Mutational analysis of an antibody Fv designed against a DUF1413 domain-containing protein

The target is a DUF1413 domain-containing protein, and the sequence used here may represent a single domain of it. The binding site spans helices, strands and loops, and mixes many acidic side chains with some basic and hydrophobic ones. All structures and effects on binding described here are computed estimates, and none has been tested experimentally.

Target sequence: MFEELRAIIAQKVNELEVGSRFNIRDLLGEDWPDGQGAARQLGRDFRANLRDFPEVEDEGKDGENLRWYRRT

Starting Fv: VH: EVKLVESGGGLVQPGGSRKLSCAASGFTLDHGRLAWVRQAPGKGPEWVAFIKVVLNQIYYADTVTGRFTISRENAKNTLYLEMSSLRSEDTAMYYCARLDLGVSPLLNRDYWGQGTSVTVSS VL: DVVMTQTPLSLPVSLGDQASISCRSSQSLLVGGYFTRLHWYLQKPGQSPKLLIYKVSNRASGVPDRFSGSGSGTDFTLKISRVEAEDLGVYFCSQSQYTPSTFGGGTKLEIK

Predicted complex (target, then binder):
């Protein structure tokens, strides 16, 4: 699932204004997968592959357990 | 300029078939949600079918399942709706839509065509 | 399916009035405190629906600031602070939180 979305994730990150914060669900919008298990795995896979997104900085989880990133 | 243009509507007898087309120009149908939405006269819109393009996740409304098929042809940048076993309750304006609602207004790409009319009448 | 119920069905106004349209979902659209995919559309006669508000309260590009959206859980409201002639038409709420996505039945904003 992540591998199918990799290219569109990279495109949407590149379209963000530098300094913007995002979460992966809002970034993907209407590309976001149906199914809770698949969605959770997508979040883990994106984080595990951050090396492939040099313009993304991991900002950790907030108080609602949502992980945030920043476009650099 | 970005456009979605539907075609293939018209008058059809009950039990008949139609294939609707939606041609996109000014952008590529390569991600987001592609949908057919219909609206019967005086009624609210109804999502008939949609596809989440990248993951190829497809939905059909219960009212059309087994009778309608959504598909796309990347080479022609075109979305299709094949309709069979048509009934009078399928009479509606059929809109093609592409939705990509995300993190900001600048990235949100909610496009609708002007519709093509399908009338199912004996 | 999530049923979206709009009230009123018809809303007669004078130009310059404030208008308020309600949308209620048959189940909560709140996910994780952040994600509620509840949208508002305006459809003018002879046209396709146009997006006004997405994700409860965000105005779509080109939408005037006299339009505002609010709500949480099951209850949502669209407000127009000063109705203009171009605002007349049928308003629909829609949810894309759960499959299948669904629309409300519509609210016709019309002149008294």
């Amino acid at each position: 699932m992540f591998e199918e979305l990799r290219a569109i994730i990279a495109q949407k990150v590149n379209e963000l204004e530098v300094g913007s914060r995002f979460n992966i669900r809002d970034l993907l919008g209407e590309d976001w997968p149906d199914g809770q298990g698949a969605a959770r795995q997508l979040g883990r896979d994106f984080r595990a592959n951050l090396r492939d997104f040099p313009e993304v900085e991991d900002e950790g989880k907030d108080g609602e357990n949502l992980r945030w990133y920043r476009r650099t | 300029e970005v456009k979605l243009v539907e075609s293939g509507g018209g008058l059809v007898q009950p039990g008949g078939s139609r294939k609707l087309s939606c041609a996109a120009s000014g952008f590529t149908l390569d991600h987001g949600r592609l949908a057919w939405v219909r609206q019967a006269p005086g009624k609210g819109p109804e999502w008939v079918a949609f596809i989440k393009v990248v993951l190829n996740q497809i939905y059909y409304a219960d009212t059309v399942t087994g009778r309608f098929t959504i598909s796309r042809e990347n080479a022609k940048n075109t979305l299709y709706l094949e309709m069979s076993s048509l009934r009078s309750e399928d009479t509606a304006m059929y809109y093609c839509a592409r939705l990509d609602l995300g993190v900001s207004p600048l990235l949100n790409r909610d496009y609708w065509g002007q519709g093509t009319s399908v009338t199912v009448s004996s | 399916d999530v049923v979206m119920t709009q009230t009123p069905l018809s809303l007669p106004v004078s130009l310059g009035d404030q208008a308020s349209i309600s949308c209620r979902s048959s189940q909560s659209l709140l996910v994780g405190g952040y994600f509620t995919r509840l949208h508002w559309y305006l459809q003018k006669p002879g046209q396709s629906p146009k997006l006004l508000i997405y994700k409860v309260s965000n105005r779509a590009s080109g939408v005037p600031d006299r339009f505002s959206g609010s709500g949480s859980g099951t209850d949502f409201t669209l407000k127009i602070s000063r109705v203009e002639a171009e605002d007349l038409g049928v308003y629909f709420c829609s949810q894309s939180q759960y499959t299948p996505s669904t629309f409300g039945g519509g609210t016709k904003l019309e002149i008294k």

Residues are numbered sequentially along each chain, not by an antibody convention. Binder residues are labeled VH or VL, and unlabeled residues belong to the target. Each variant is built on and compared with the running best, initially the starting Fv.

Variant 1. D to W at VH position 100, with V to I at position 31 and F to V at position 35 of VL, likely gives a poorer binder than the running best. In CDR-H3, VH W100 packs against target K12 but cannot keep the aspartate's salt bridge, a plausible cost. VL V35 gains a backbone hydrogen bond to D26 while giving up N23, R25 and L66. VL position 31 still only grazes R25. The starting Fv is retained.

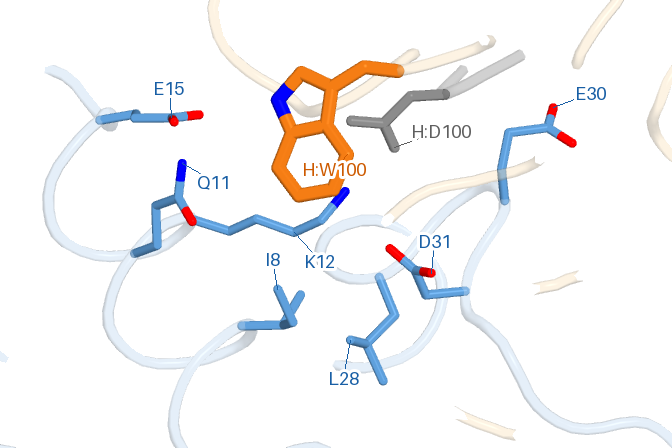
D to W at VH position 100 near target K12 and D31, with the old side chain in gray, the new one in orange and target residues in blue. In every panel, a dashed line is a polar contact in that particular model; some don't hold up in repeat predictions, and the text doesn't count them.

Variant 2. V to I at VH position 54, together with F to I at VL position 35, is predicted to be favorable for binding. In CDR-H2, the longer VH I54 extends its packing from target L5 to E4 and I8, which suggests better coverage of this partly hydrophobic helix. VL I35 makes the same D26 contacts as the valine in variant 1, so losing the aromatic ring appears tolerable. Neither mutation is tested alone, and both enter the running best.

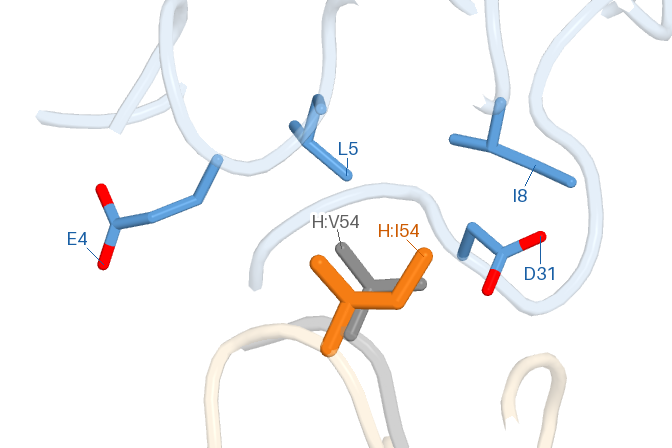
V to I at VH position 54, beside target E4, L5 and I8.

Variant 3. Following L to I at VH position 101, with Y to K at position 34 and R to Y at position 37 of VL, the modeled complex is much less stable. The Fv adopts a different pose. VL Y34 packs on target N23, R25, D26 and L66, whereas VL K34 merely brushes E15 and E17. VL Y37 lies against K12, and VH I101 has no persistent contact. Losing the tyrosine's broad packing may help displace CDR-L1. The variant is discarded.

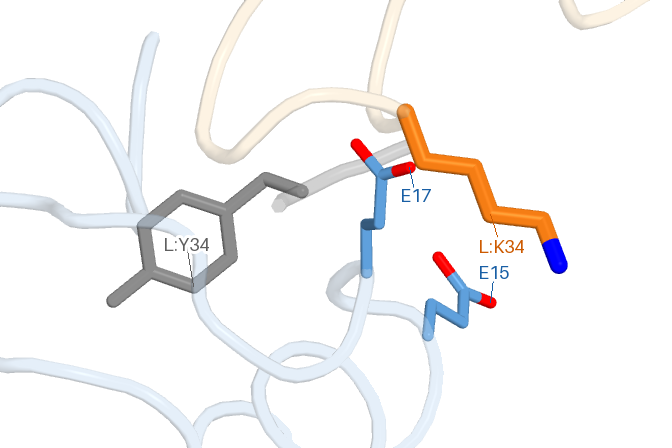
Y to K at VL position 34 near target E15 and E17, with the earlier binder superposed on the variant's pose.

Variant 4. Benchmarked against the running best, the variant with R to N at VH position 33 and G to I at VL position 33 ranks far lower for predicted binding. VH N33 hydrogen-bonds to target E30, but a neutral amide cannot replace the arginine's salt bridge. VL I33 trades a backbone hydrogen bond to E64 for packing. VH Q57 and VH L99 also lose packing, so the cost may be spread across several loops. Neither mutation is kept.

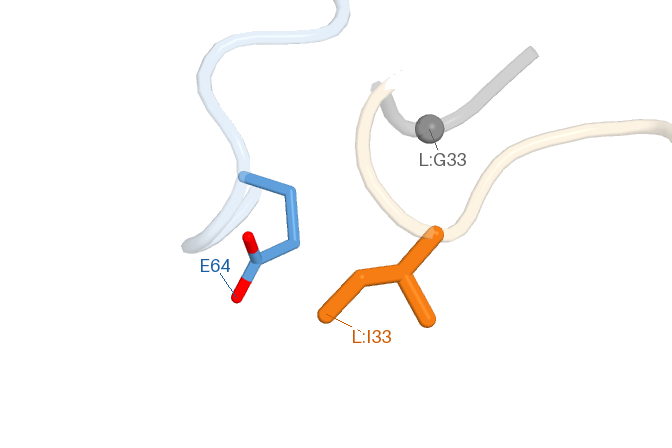
G to I at VL position 33 beside target E64, with the earlier binder superposed on the variant's pose.

Variant 5. Carrying L to Y at position 55 and V to T at position 103 of VH, plus G to T at VL position 32, the binder forms a weaker predicted interaction than the running best. VH Y55 keeps target M1 and P33 and reaches L42, but leaves E4 and L5. The more polar VH T103 loses L16, while VL T32 packs on E64. New contacts elsewhere apparently fail to offset the lost hydrophobic packing, and the running best stands.

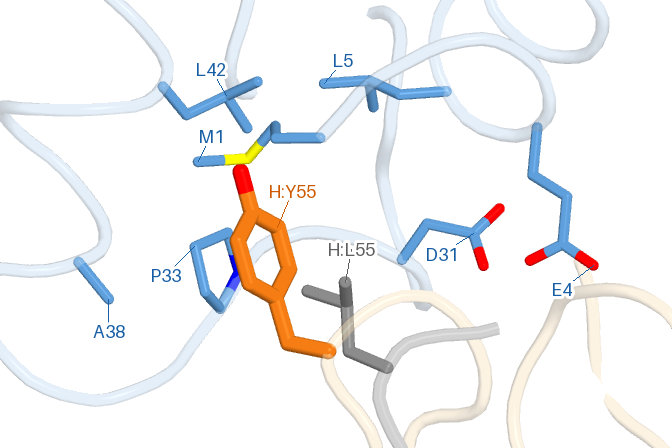
L to Y at VH position 55, among target M1, L5, P33 and L42.

Variant 6. L to I at position 55 and G to L at position 102, both in VH, likely give a much poorer binder. VH I55 keeps target M1, L5 and P33 but loses E4. VH L102 adds packing on K12, while neighboring VH V103 loses L27. These modest changes do not readily explain so large a drop. The pair is dropped.

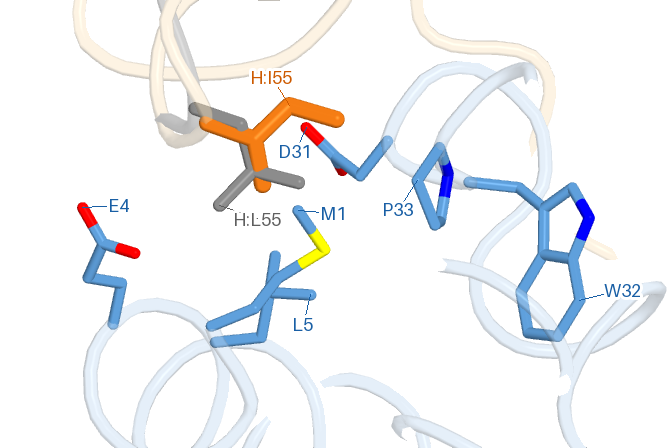
L to I at VH position 55, beside target M1, E4, L5 and P33.

Variant 7. In VH, the combination of R to H at position 33, L to R at position 55 and L to N at position 99 is predicted to be strongly unfavorable. No reliable pose emerges, so new contacts cannot be assigned. The mutations remove the salt bridge and leucine packing at target E30 and put a charge where leucine meets M1, L5 and P33. Any of these could contribute, and none is retained.

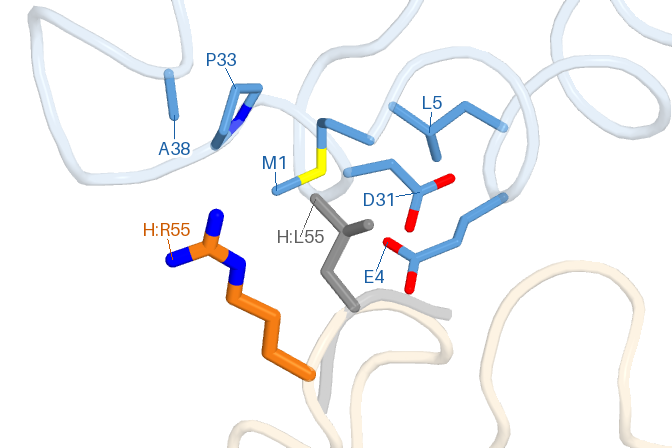
L to R at VH position 55, shown with target M1, E4, L5 and P33.

Variant 8. Following H to Q at position 31, G to D at position 32 and S to R at position 104 of VH, the complex is computed to be far less stable. Its geometry is uncertain. In the running best, VH H31 packs on target I8 and D31, VH G32 hydrogen-bonds to D31 through its backbone, and VH S104 skims E15. An aspartate so near D31 could be repelled. The running best is unchanged.

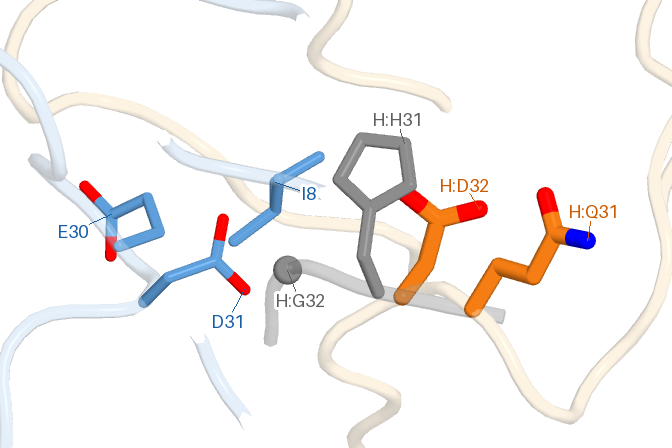
H to Q at VH position 31 and G to D at VH position 32, superposed on the earlier pose near target I8, E30 and D31.

Variant 9. The variant with K to F at VH position 52 and G to Y at VL position 33 ranks far below the running best for predicted binding. The model cannot place it with confidence. Phenylalanine can supply neither the lysine's salt bridge to target D34 nor its hydrogen bond to the W32 backbone, and tyrosine may crowd the glycine's approach to E64. Both mutations are set aside.

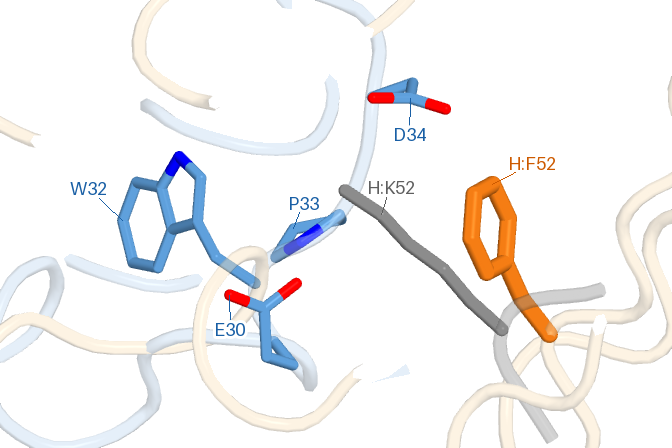
K to F at VH position 52, superposed on the earlier pose near target W32 and D34.

Variant 10. Carrying L to D at VH position 55 and R to K at VL position 37, the binder is expected to interact far more weakly. It has no dependable pose. VL R37 has only marginal contacts in the running best and lysine preserves its charge, so the likelier problem is a carboxylate facing hydrophobic target residues and acidic E4. Nothing is carried forward.

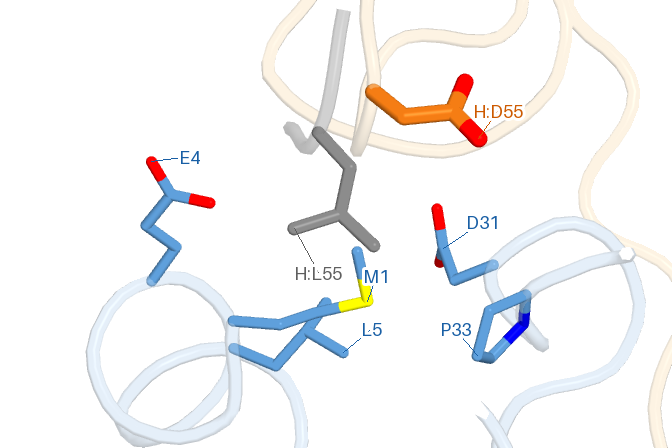
L to D at VH position 55, shown with target M1, E4, L5 and P33.

Variant 11. D to R at position 100 and V to R at position 103 of VH likely make a far poorer binder, with no well-defined pose. The first mutation reverses the charge that pairs with target K12. The second puts a long cation where valine packs on L16, D26 and L27. The target's acidity thus seems no guarantee that added arginines help. The variant is discarded.

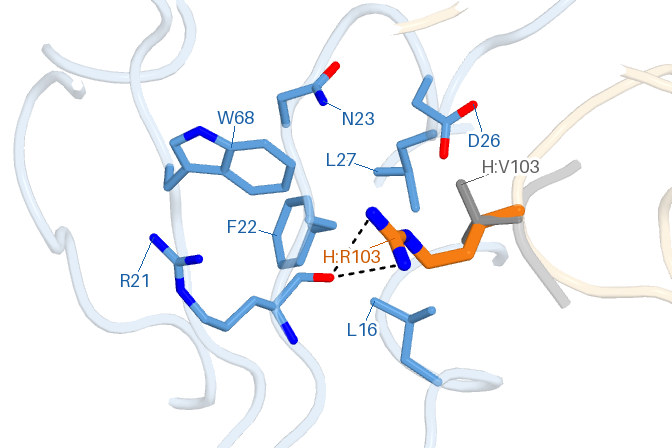
V to R at VH position 103, shown with target L16, D26 and L27.

Variant 12. L to D at position 55 with L to H at position 101, both in VH, is highly unfavorable for predicted binding. The pose shifts, and VH D55 holds no stable contact. VH H101 gains a hydrogen bond to target E30, but VH I54 loses I8 and VH Q57 loses its hold on P33 and D34. As in variant 10, aspartate appears ill suited to the hydrophobic patch. The running best stands.

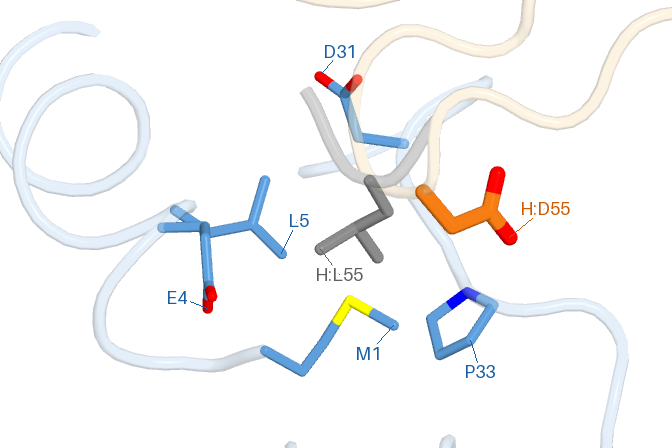
L to D at VH position 55, shown with target M1, L5, D31 and P33.

Variant 13. Following L to V at position 55, G to F at position 102 and S to G at position 104 of VH, the modeled complex is more stable. VH V55 retains target M1, L5 and P33. VH F102 packs on K12 and E15, probably along their aliphatic stems, where glycine offers no side chain. VH G104 barely reaches L16, and VH V103 loses it, but VH L101 gains a backbone hydrogen bond with E30. Variant 6 makes similar contacts without E15, so the ring's wider coverage may matter, although its effect is not isolated. All three mutations enter the running best.

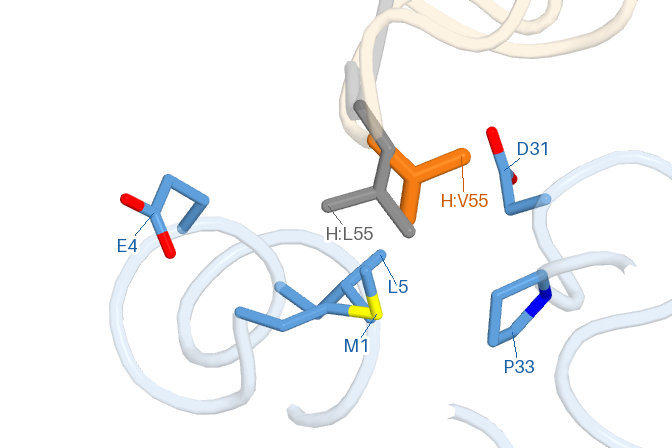
L to V at VH position 55, beside target M1, L5 and P33.

Variant 14. Benchmarked against the running best, the variant with L to V at position 30 and G to T at position 33 of VL ranks higher for predicted binding. VL T33 replaces glancing contacts with a hydrogen bond to target D62 and packing on E64. Its small size and hydroxyl may suit this acidic edge better than the isoleucine or tyrosine tried earlier. VL position 30 has no lasting contact before or after, though an indirect effect is possible. Both mutations are carried forward.

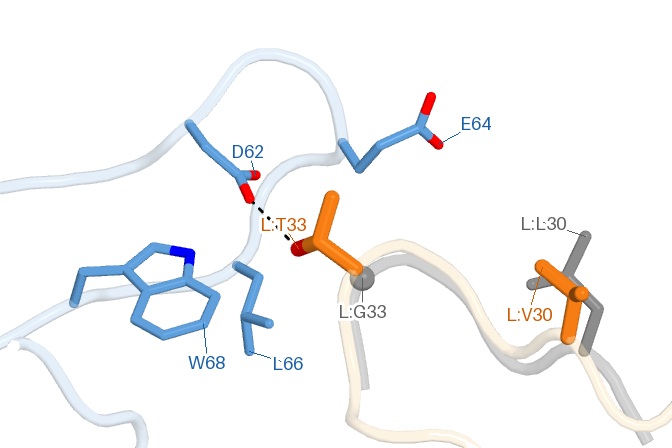
G to T at VL position 33 and L to V at VL position 30, shown with target D62, E64 and L66.

Variant 15. Carrying D to Q at position 100 and L to I at position 106 of VH, the binder forms a much weaker predicted interaction. Neutral VH Q100 scarcely touches target K12, and VH I106 loses the leucine's slight contact with E15. VH F102 and VH R109 also release E15, and VH V103 loses its backbone hydrogen bond with D26. The K12 salt bridge may therefore help position all of CDR-H3. Neither mutation is kept.

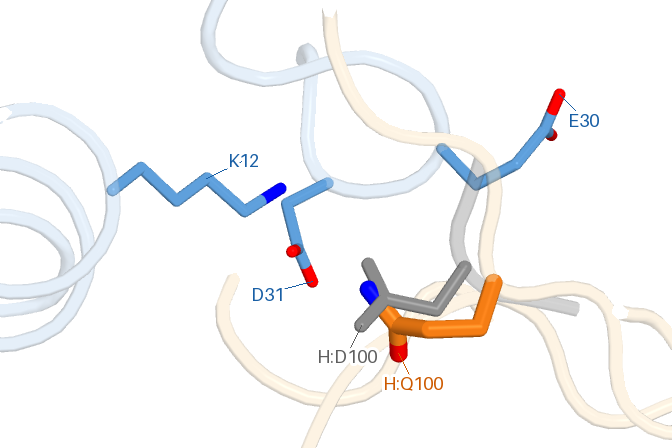
D to Q at VH position 100, near target K12, E30 and D31.

Variant 16. L to H at position 99 and P to Y at position 105 of VH, with Y to E at VL position 34, likely give a much poorer binder. VL E34 gains a salt bridge to target R25 but gives up N23, D26 and L66, apparently a poor exchange. VH H99 still packs on E30. VH Y105 lacks the proline's light contacts with E15 and L16, and may alter the loop's shape. The variant is dropped.

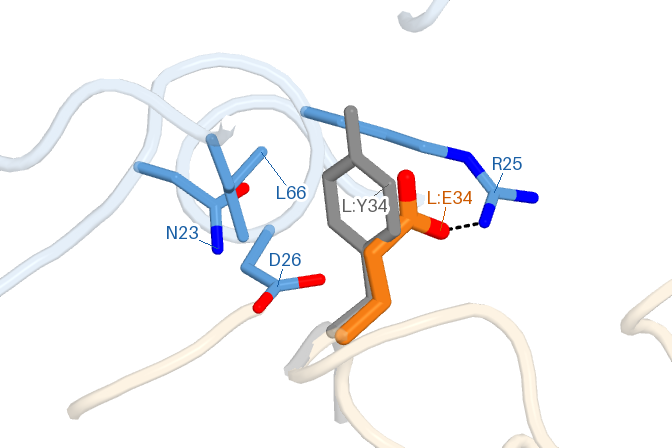
Y to E at VL position 34, among target N23, R25, D26 and L66.

Variant 17. D to Y at position 100 with F to M at position 102 of VH is predicted to be strongly unfavorable. VH Y100 substitutes packing for the salt bridge to target K12, while VH M102 loses K12 and only grazes E15. VH V103 loses its hydrogen bond with D26, and VL T33 its packing on E64. Both the charge pair and the ring's packing are plausible losses. The running best is retained.

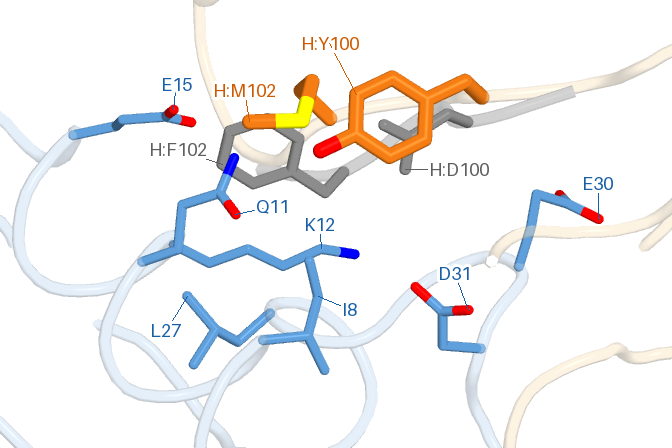
D to Y at VH position 100 and F to M at VH position 102, near target K12 and E15.

Variant 18. Following G to S at position 32 and K to R at position 52 of VH, the complex is computed to be much less stable. No trustworthy pose is obtained. Although both mutations look conservative, serine may hinder the backbone's approach to target D31, and arginine may not fit the lysine's geometry at W32 and D34. Neither is adopted.

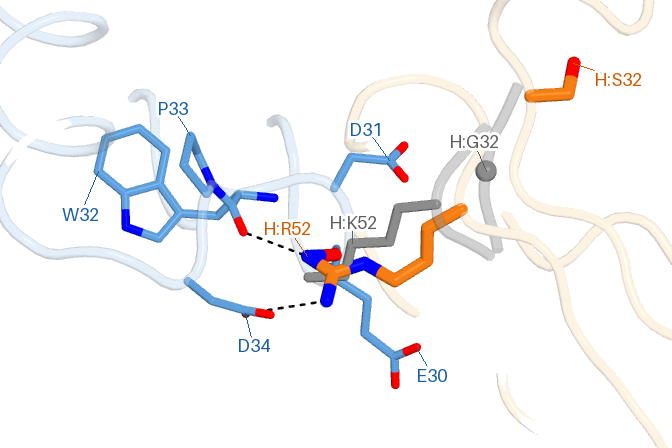
G to S at VH position 32 and K to R at VH position 52, superposed on the earlier pose near target D31, W32 and D34.

The best design overall is variant 14, which combines the mutations of variants 2, 13 and 14. It ranks far above the starting Fv for predicted binding, and its interface is modeled with confidence.

Final Fv: VH: EVKLVESGGGLVQPGGSRKLSCAASGFTLDHGRLAWVRQAPGKGPEWVAFIKVIVNQIYYADTVTGRFTISRENAKNTLYLEMSSLRSEDTAMYYCARLDLFVGPLLNRDYWGQGTSVTVSS VL: DVVMTQTPLSLPVSLGDQASISCRSSQSLVVGTYITRLHWYLQKPGQSPKLLIYKVSNRASGVPDRFSGSGSGTDFTLKISRVEAEDLGVYFCSQSQYTPSTFGGGTKLEIK

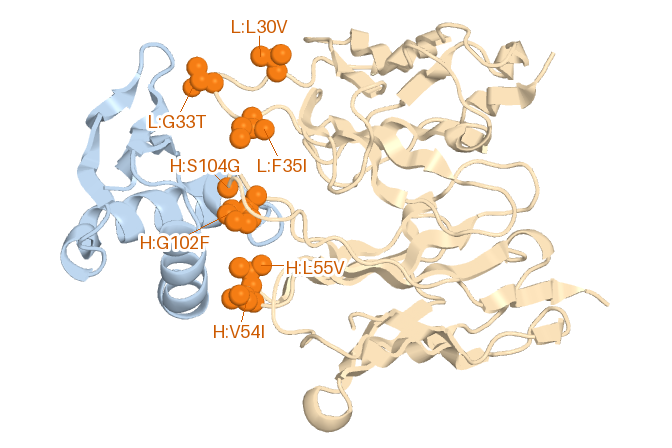
The whole final complex, with the target in pale blue, the binder in pale orange and side chains that differ from the start as orange spheres.

The predictions favor a binder that keeps specific charge pairs: VH R33 with target E30, VH K52 with D34, VH D100 with K12 and VH R109 with E15. Around these, they favor aliphatic side chains against the target's N-terminal residues and P33 (VH I54 and V55), an aromatic ring across K12 and E15 (VH F102), and a small hydrophobic residue at D26 and L27 (VH V103). In CDR-L1, the preferred arrangement is a small hydrogen-bonding residue at D62 (VL T33), a broadly packed tyrosine (VL Y34) and an aliphatic residue at D26 (VL I35).

The predictions disfavor replacing VH R33, K52 or D100, adding a side chain at VH G32, placing charge at VH positions 55 or 103, and exchanging VL Y34 for a charged residue. Because every variant carries several mutations, these preferences are inferred from combinations rather than established for single positions.